The target is a DUF7683 domain-containing protein from Tellurirhabdus.

Target sequence: MALDTEDPGPIQRVVSVFEKESSQFVKLIPLQHFSLEKYKATFDVPANDPSMHEFYEISPEHMPLFRDENIGFAFDEHIYYVECARIEKESSA

Starting nanobody, numbered sequentially along its chain: QVQLQESGGGLVQAGGSLRLSCAVSGITISGYFMYWYRQAPGKQRELVAIISSFGATKYADSAKGRFTISRDNTKNTVYLQMDNLKPEDTAVYYCNARSIYGDYWGQGTQVTVSS

Predicted complex (target, then binder):
């Protein structure tokens, strides 16, 4: 599995799924084929977020990016975001 | 053992302010999306605010302009500043930490806004 190597330090790219009407969280889906270059070519990424650390809502025109991801989109029921999380190997407080 | 401990709730008059805190142990919040949810009696739990591990925020429509989520990774703590409170904000407020590694909830703190 190819990992995203363009980010500053260890990160995980995910899709977050929320119920459209209630905004209740449904699940996180790890992205297996994230490419910063391809995603920036598709989403309107502002200049102050060059590494896509913000939330990016997925809409039907973005579907070509996700064809190799095993995600069953149901836009009439759910809202989806591409999100970024840091990877922490050890808990320390 | 992961623990999320909410505090700062209480009784407040309409128009008042409260600051909720969520102190976290057992994980480092820098790798987590942090959320505030609330649940009023007889209603489904609803999202209030999200803050990403990089500080990006999103708010429910009911919270926009009145509530501010923030995080302090050095104190391993998340906050919800609530201003201009209304009786409909009365609920138990929950802190939630989420990543691909875990989904952890606090026990909640009661906020009661009197008219």
């Amino acid at each position: 599995m190819a990992l995203d190597t363009e980010d500053p330090g260890p990160i995980q790219r995910v899709v977050s799924v929320f119920e459209k009407e209630s905004s209740q969280f449904v699940k996180l889906i790890p992205l297996q084929h994230f490419s910063l270059e391809k995603y920036k070519a598709t989403f309107d990424v502002p200049a102050n977020d060059p590494s896509m650390h913000e939330f990016y809502e997925i809409s039907p025109e973005h579907m070509p990016l996700f064809r190799d991801e095993n995600i069953g989109f149901a836009f009439d029921e759910h809202i989806y975001y591409v999100e970024c999380a840091r990877i922490e190997k050890e808990s320390s407080a | 053992q992961v623990q999320l401990q909410e505090s700062g709730g209480g009784l407040v008059q309409a128009g008042g302010s409260l600051r909720l805190s969520c102190a976290v142990s057992g994980i480092t919040i820098s790798g987590y999306f942090m959320y505030w949810y609330r649940q009023a009696p007889g209603k489904q739990r609803e999202l209030v605010a999200i803050i990403s591990s990089f500080g990006a925020t999103k708010y429910a429509d009911s919270a926009k302009g009145r509530f501010t989520i923030s995080r302090d990774n050095t104190k391993n703590t998340v906050y919800l500043q609530m201003d201009n409170l209304k009786p409909e904000d009365t609920a138990v407020y929950y802190c939630n930490a989420r990543s691909i590694y875990g989904d952890y909830w606090g026990q909640g703190t009661q906020v009661t806004v009197s008219s």

All structures here are modeled, so every effect on binding is a prediction rather than a measurement.

Q: Would ordering arginine in place of the binder's Ser30, with leucine in place of Arg98, give me a better binder?

A: No, a worse one is predicted. Ser30 in CDR1 hydrogen-bonds to target Glu88, and Arg98 in CDR3 rests against target Phe25. The variant cannot be placed reliably, so neither change can be singled out. The starting design remains the parent sequence.

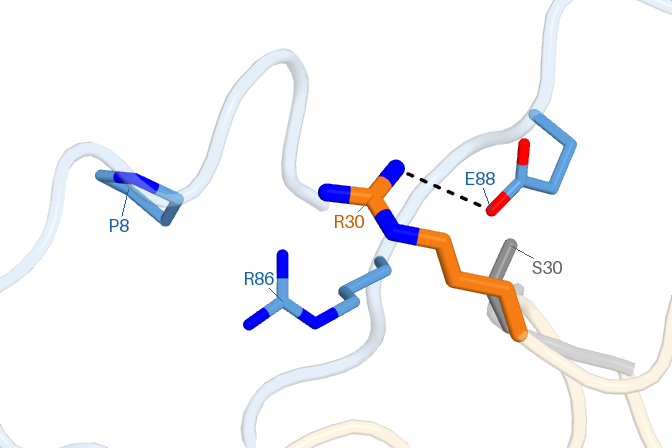
Arginine in place of Ser30 near target Pro8, Arg86 and Glu88, with the old side chain gray, the new one orange and target residues blue. These views use one predicted model apiece and draw its polar contacts as dashes; only those that persist from model to model count as bonds in the text.

Q: Up, down or flat: binding after valine in place of the binder's Ser30?

A: Flat, by prediction. Valine has no hydroxyl to bond with target Glu88, but it leans against that residue and Arg86. The hydrogen bond therefore seems replaceable. Serine stays.

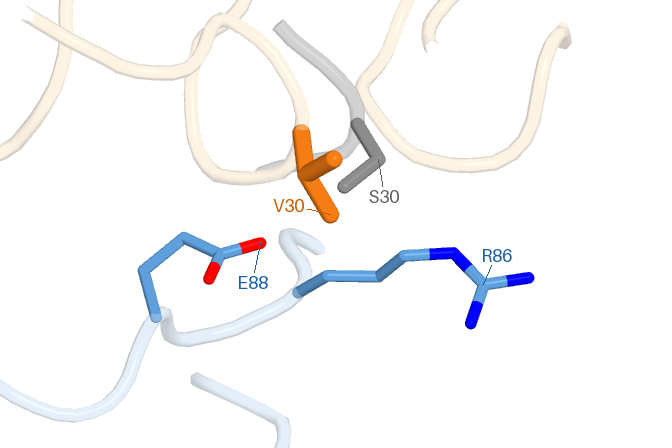
Valine in place of Ser30, beside target Arg86 and Glu88.

Q: What does tyrosine in place of the binder's Phe33, with lysine in place of Ser53, do to affinity?

A: It reduces predicted affinity, and both changes are dropped. Phe33 in CDR1 covers target Val14, Glu83 and Ala85, while Ser53 in CDR2 hydrogen-bonds to the backbone of target Arg86. Lysine might be repelled by that arginine, but the variant's position is too uncertain to tell.

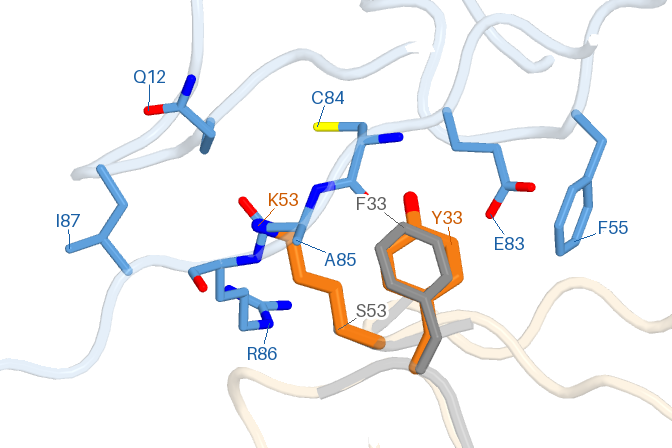
Tyrosine in place of Phe33 and lysine in place of Ser53, laid onto the earlier pose near target Glu83, Ala85 and Arg86.

Q: Is lysine in place of the binder's Thr28, with alanine in place of Ser99, harmful or helpful?

A: Apparently neither, though the prediction is doubtful because the variant has no dependable placement. Thr28 in CDR1 only grazes target Glu88 and Glu90, and Ser99 in CDR3 only grazes target Leu28, so there may be little to lose. Neither change is kept.

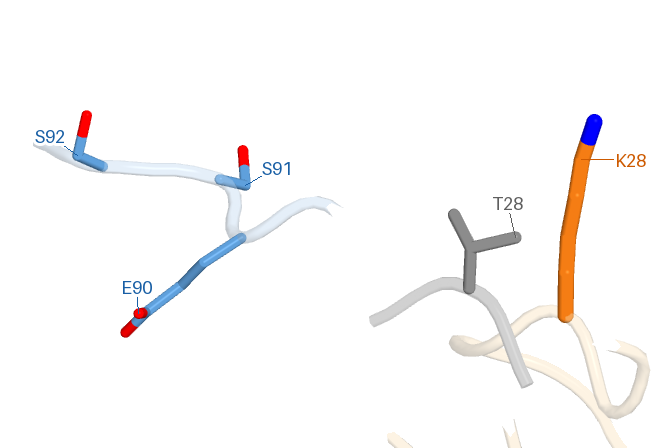
Lysine in place of Thr28, near target Glu90, Ser91 and Ser92.

Q: How does leucine in place of the binder's Phe33 fare against the parent sequence?

A: It fares about equally in the model and is not adopted. Leucine keeps the contact with target Glu83 and trades Val14 and Ala85 for Leu28, suggesting that an aromatic ring is unnecessary here.

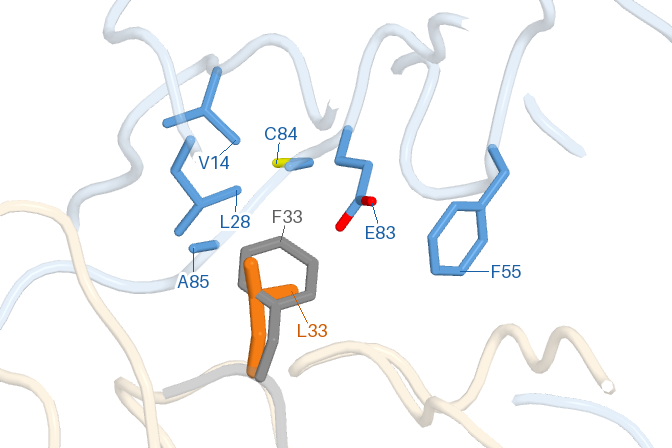
Leucine in place of Phe33, among target Val14, Leu28, Glu83 and Ala85.

Q: Say we engineer tyrosine in place of the binder's Gly31. Gain, loss or no real change?

A: A predicted gain. With no side chain, this CDR1 glycine only skims target Ala85, Arg86 and Glu88. Tyrosine lies against target Arg86, Ile87 and Glu88, and its broad ring with a polar tip plausibly suits that mix of charged and greasy surface. This variant becomes the parent sequence.

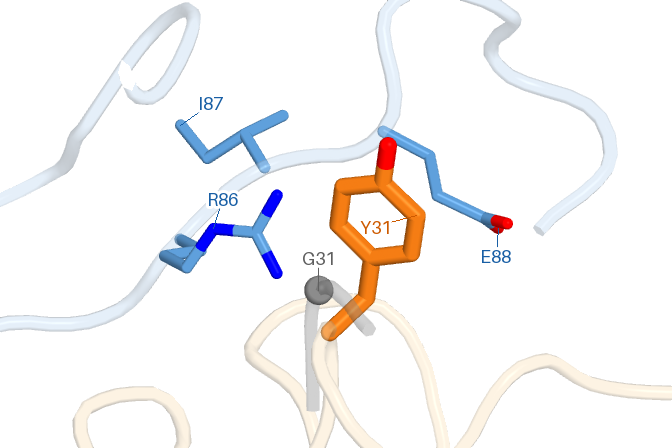
Tyrosine in place of Gly31, beside target Arg86, Ile87 and Glu88.

Q: Would glutamate in place of the binder's Phe33, with asparagine in place of Ser99, give me a better binder?

A: Yes, a far better one is predicted, and both changes join the parent sequence. The local contacts do not explain it. Phe33 lies against target Glu83 and Ala85, whereas glutamate brings a like charge close to Glu83, and Asn99 grazes target Leu28 just as serine does.

Elsewhere, the backbone of binder Ser53 gains a hydrogen bond to target Arg86, and binder Phe54 gains contact with target Ala85. CDR2 may be seated better, but neither change can be credited alone.

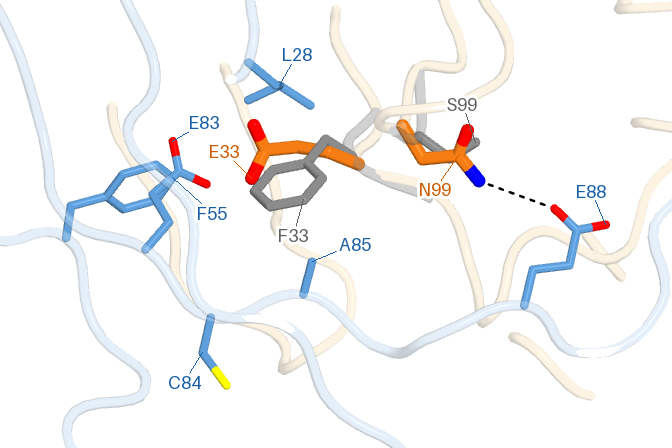
Glutamate in place of Phe33 and asparagine in place of Ser99, with target Leu28, Phe55, Glu83 and Ala85.

Q: Up, down or flat: binding after tyrosine in place of the binder's Ser53 and valine in place of Ile100?

A: Down, by prediction, so neither is kept. Tyrosine touches target Ala85 and Arg86 but lacks serine's hydrogen bonds to Arg86, and binder Phe54 loses Ala85. In CDR3, Ile100 reaches target Leu28 and Pro30, while the shorter valine reaches only Leu28. Either change could be responsible.

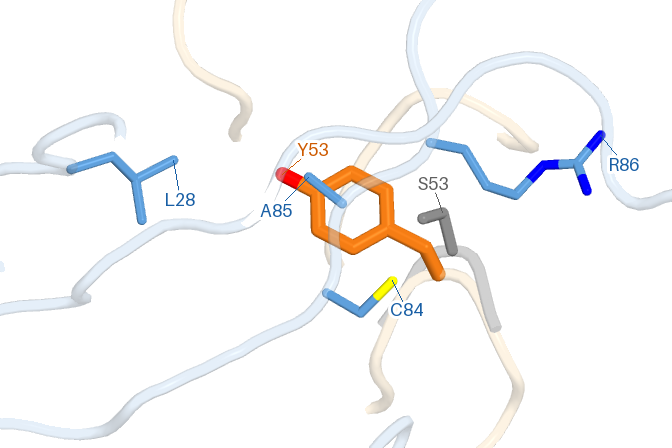
Tyrosine in place of Ser53, with target Cys84, Ala85 and Arg86.

Q: What does leucine in place of the binder's Lys58 do to affinity?

A: It leaves predicted affinity about where it is. At this CDR2 position, both side chains lie against target Phe55 and Tyr81. Lysine's hydrocarbon stem probably matters more to those rings than its charge does. Lysine stays.

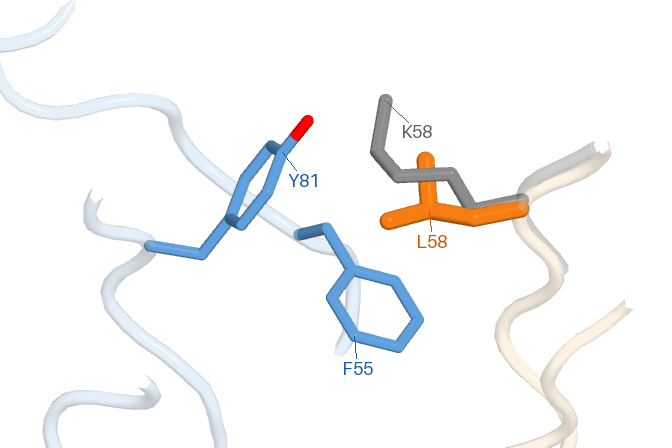
Leucine in place of Lys58, beside target Phe55 and Tyr81.

Q: Is tyrosine in place of the binder's Arg98 harmful or helpful?

A: Very harmful, the model suggests, and it is discarded. Tyrosine keeps arginine's contact with target Phe25 and adds Leu28, but binder Tyr35 loses target Phe18. The rigid ring may shift the binder where a flexible arginine fits, or the positive charge may be missed.

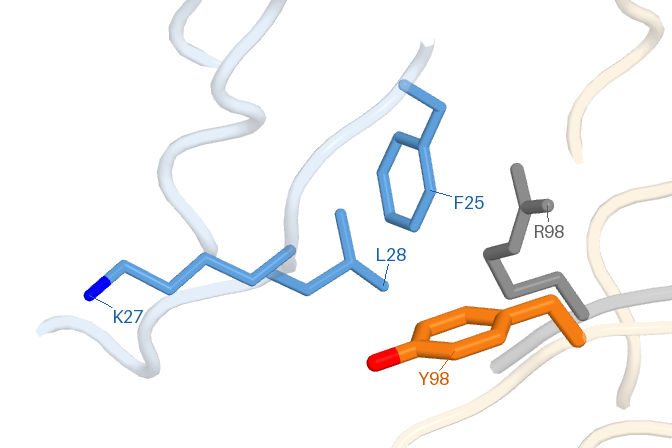
Tyrosine in place of Arg98, near target Phe25, Lys27 and Leu28.

Q: How does aspartate in place of the binder's Ser52, with tyrosine in place of Phe54, fare against the parent sequence?

A: It is predicted to fare far worse, with no trustworthy placement, and is set aside. In CDR2, Ser52 sits against target Phe55, and Phe54 nestles among target Ile11, His53, Cys84, Ala85 and Arg86. Burying either a new charge or a new hydroxyl could be costly, and this trial cannot separate them.

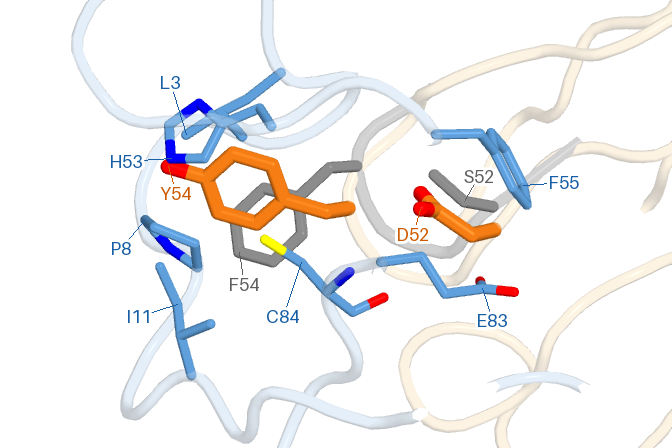
Aspartate in place of Ser52 and tyrosine in place of Phe54, near target Ile11, His53, Phe55 and Cys84.

Q: Say we engineer tryptophan in place of the binder's Phe54. Gain, loss or no real change?

A: A predicted loss. Tryptophan keeps most of phenylalanine's neighbors, reaches target Pro8 and hydrogen-bonds to the backbone of target Cys84. Binder Ile100 and Tyr101 also pick up target Ile87. However, the contact with target Ala85 goes, as do the hydrogen bonds between binder Ser53 and target Arg86. The larger ring seems to displace its neighbor at a cost the new contacts cannot repay. Phenylalanine stays.

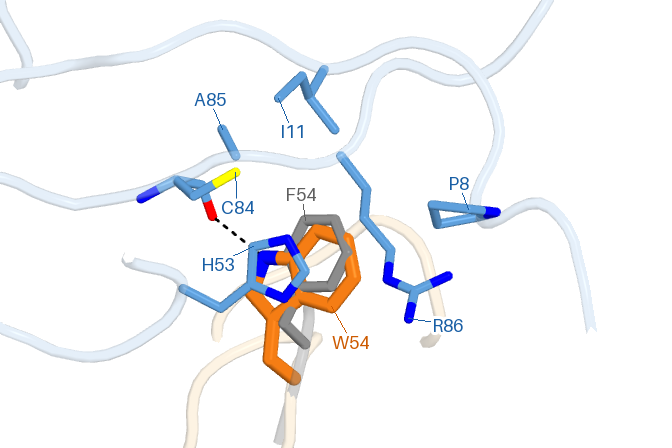
Tryptophan in place of Phe54, among target Pro8, Ile11, His53, Cys84, Ala85 and Arg86.

Q: Would asparagine in place of the binder's Thr57 give me a better binder?

A: No, a worse one is expected, so threonine stays. Both residues only brush target Phe55, and the contacts offer no explanation. The branched threonine may help hold this end of CDR2 in shape.

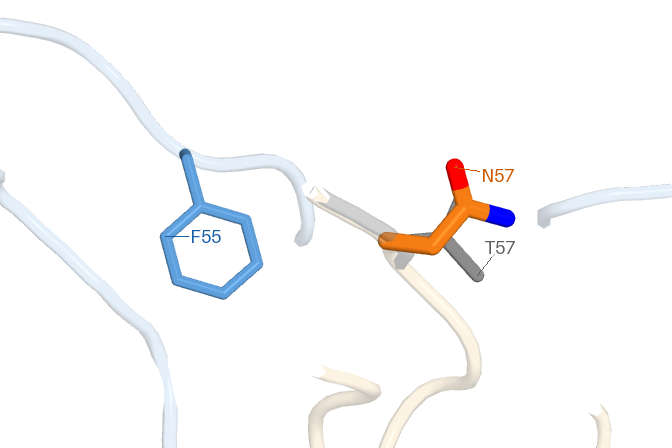
Asparagine in place of Thr57, near target Phe55.

Q: Up, down or flat: binding after glycine in place of the binder's Tyr31?

A: Down, in the model. Restoring glycine removes the ring that covers target Arg86, Ile87 and Glu88, leaving only faint contact with Arg86 and Glu88. Tyrosine evidently still contributes alongside Glu33 and Asn99 in the binder, and it is retained.

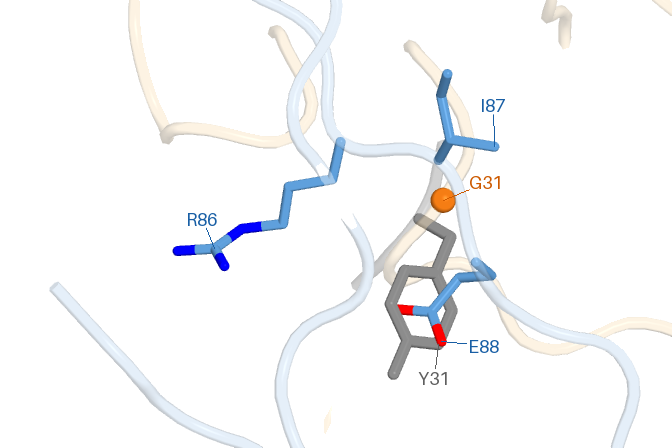
Glycine in place of Tyr31, with target Arg86, Ile87 and Glu88.

Q: What does histidine in place of the binder's Ser53, with lysine in place of Phe54, do to affinity?

A: It sharply reduces predicted affinity, and the pair is rejected. The changes remove the serine bonded to target Arg86 and put a positive charge where a ring fills the site by target Ile11 and His53. Both seem unfavorable, but the model cannot place the variant with confidence.

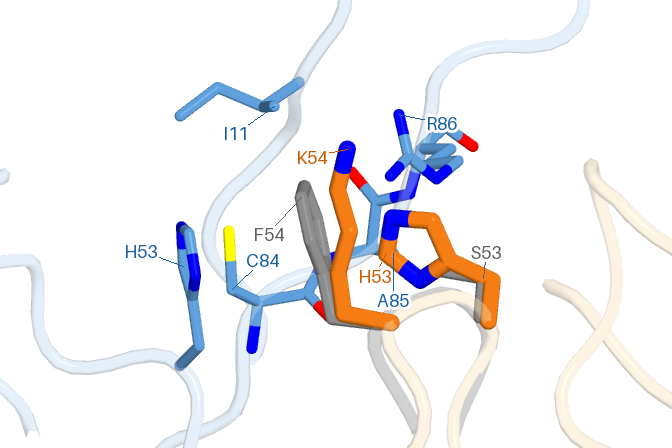
Histidine in place of Ser53 and lysine in place of Phe54, laid onto the earlier pose near target Ile11, His53 and Arg86.

Q: Is isoleucine in place of the binder's Tyr32, with asparagine in place of Ser53, harmful or helpful?

A: Very harmful, by prediction, and neither is carried forward. Tyr32 has no steady contact with the target, though it may support CDR1. Asparagine is polar like serine but may be too large to reproduce its bonds to target Arg86. With the complex so uncertain, both ideas are guesses.

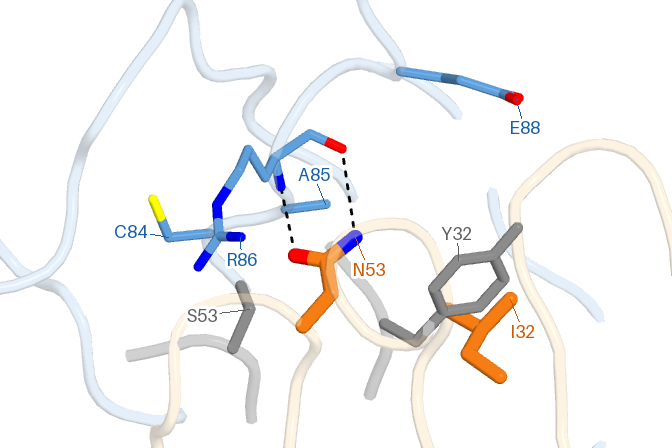
Isoleucine in place of Tyr32 and asparagine in place of Ser53, near target Ala85, Arg86 and Glu88.

Q: How does glycine in place of the binder's Ser53 fare against the parent sequence?

A: It fares worse in the model, so serine stays. The hydrogen bonds to target Arg86 disappear, leaving only a glancing contact. Since glycine cannot crowd the site, smallness alone seems insufficient, and serine's hydroxyl and steadier backbone probably matter.

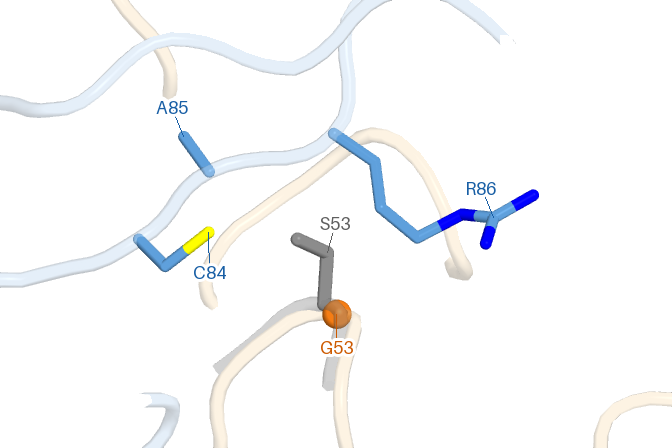
Glycine in place of Ser53, with target Cys84, Ala85 and Arg86.

Q: Say we engineer aspartate in place of the binder's Ser30 and leucine in place of Ile100. Gain, loss or no real change?

A: A predicted gain, and both enter the parent sequence. Ser30 by now only brushes target Arg86, as does aspartate, although their opposite charges might attract. Leucine keeps isoleucine's contacts with target Leu28 and Pro30 and adds Val14, perhaps because branching farther out fits this hydrophobic patch better. Neither change is tested alone.

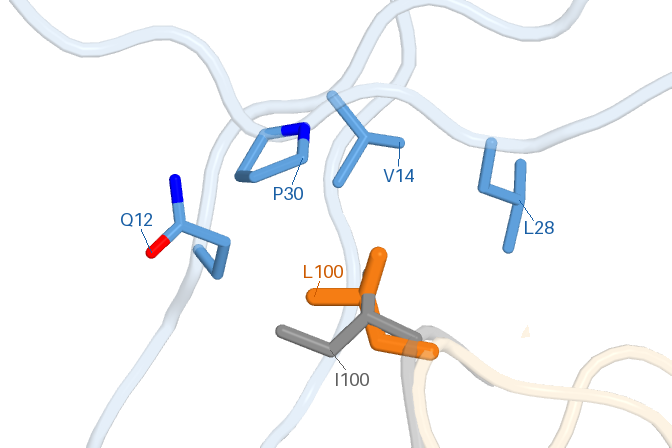
Leucine in place of Ile100, among target Gln12, Val14, Leu28 and Pro30.

Q: Would arginine in place of the binder's Tyr31, with tyrosine in place of Ser52, give me a better binder?

A: No, a far worse one is predicted, and the parent sequence stands. Arginine replaces the ring lying along target Arg86, Ile87 and Glu88, while tyrosine adds bulk where serine meets target Phe55. Repulsion from Arg86 or crowding is plausible, but there is no reliable structure to judge from.

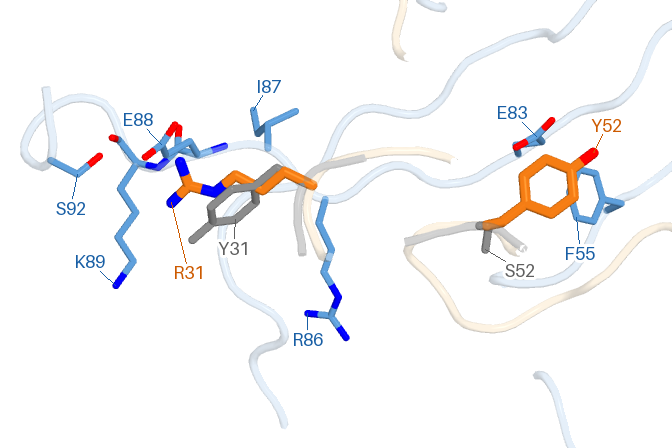
Arginine in place of Tyr31 and tyrosine in place of Ser52, laid onto the earlier pose near target Phe55, Arg86, Ile87 and Glu88.

Q: Which design comes out best, and what does this target want from a binder?

A: The best design carries Asp30, Tyr31, Glu33, Asn99 and Leu100. It is predicted to bind far better than the starting nanobody, and its interface is modeled with confidence.

Final sequence: QVQLQESGGGLVQAGGSLRLSCAVSGITIDYYEMYWYRQAPGKQRELVAIISSFGATKYADSAKGRFTISRDNTKNTVYLQMDNLKPEDTAVYYCNARNLYGDYWGQGTQVTVSS

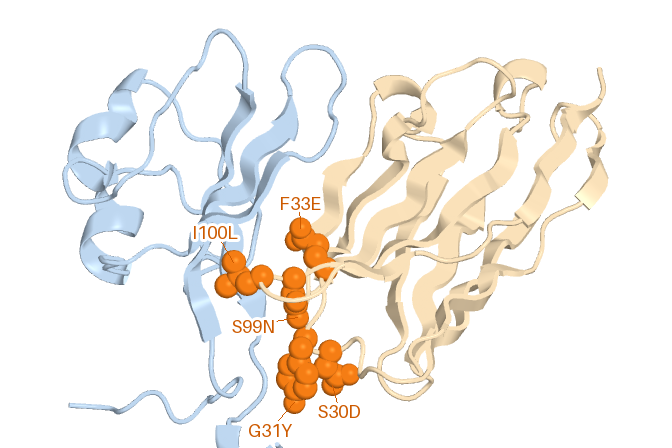
The whole final complex, with the target pale blue, the binder pale orange and side chains that differ from the start as orange spheres.

The predictions favor a binder that holds the target from Cys84 to Glu88. That means tyrosine at binder position 31, serine at 53 hydrogen-bonding to target Arg86, and phenylalanine at 54 fitting beside target Ile11 and His53. They also favor keeping binder Arg98 against target Phe25.

Leucine at binder position 100 appears to suit target Val14, Leu28 and Pro30, though it shares its gain with Asp30. Likewise, binder Glu33 and Asn99 are supported only as a pair. At binder position 58, either lysine or leucine can cover target Phe55 and Tyr81. Binder Tyr35 and Ile50 meet target Phe18, Ala56 meets target Glu54 and Phe55, and framework Arg45 bonds to target Gln24, but these positions are untested.

The predictions argue against glycine at binder positions 31 or 53, tryptophan at 54, asparagine at 57 and tyrosine at 98. Larger residues at 52 and 53 also look risky, although they appear only in paired changes. Added contacts seem worthwhile only when the existing hold on the target survives.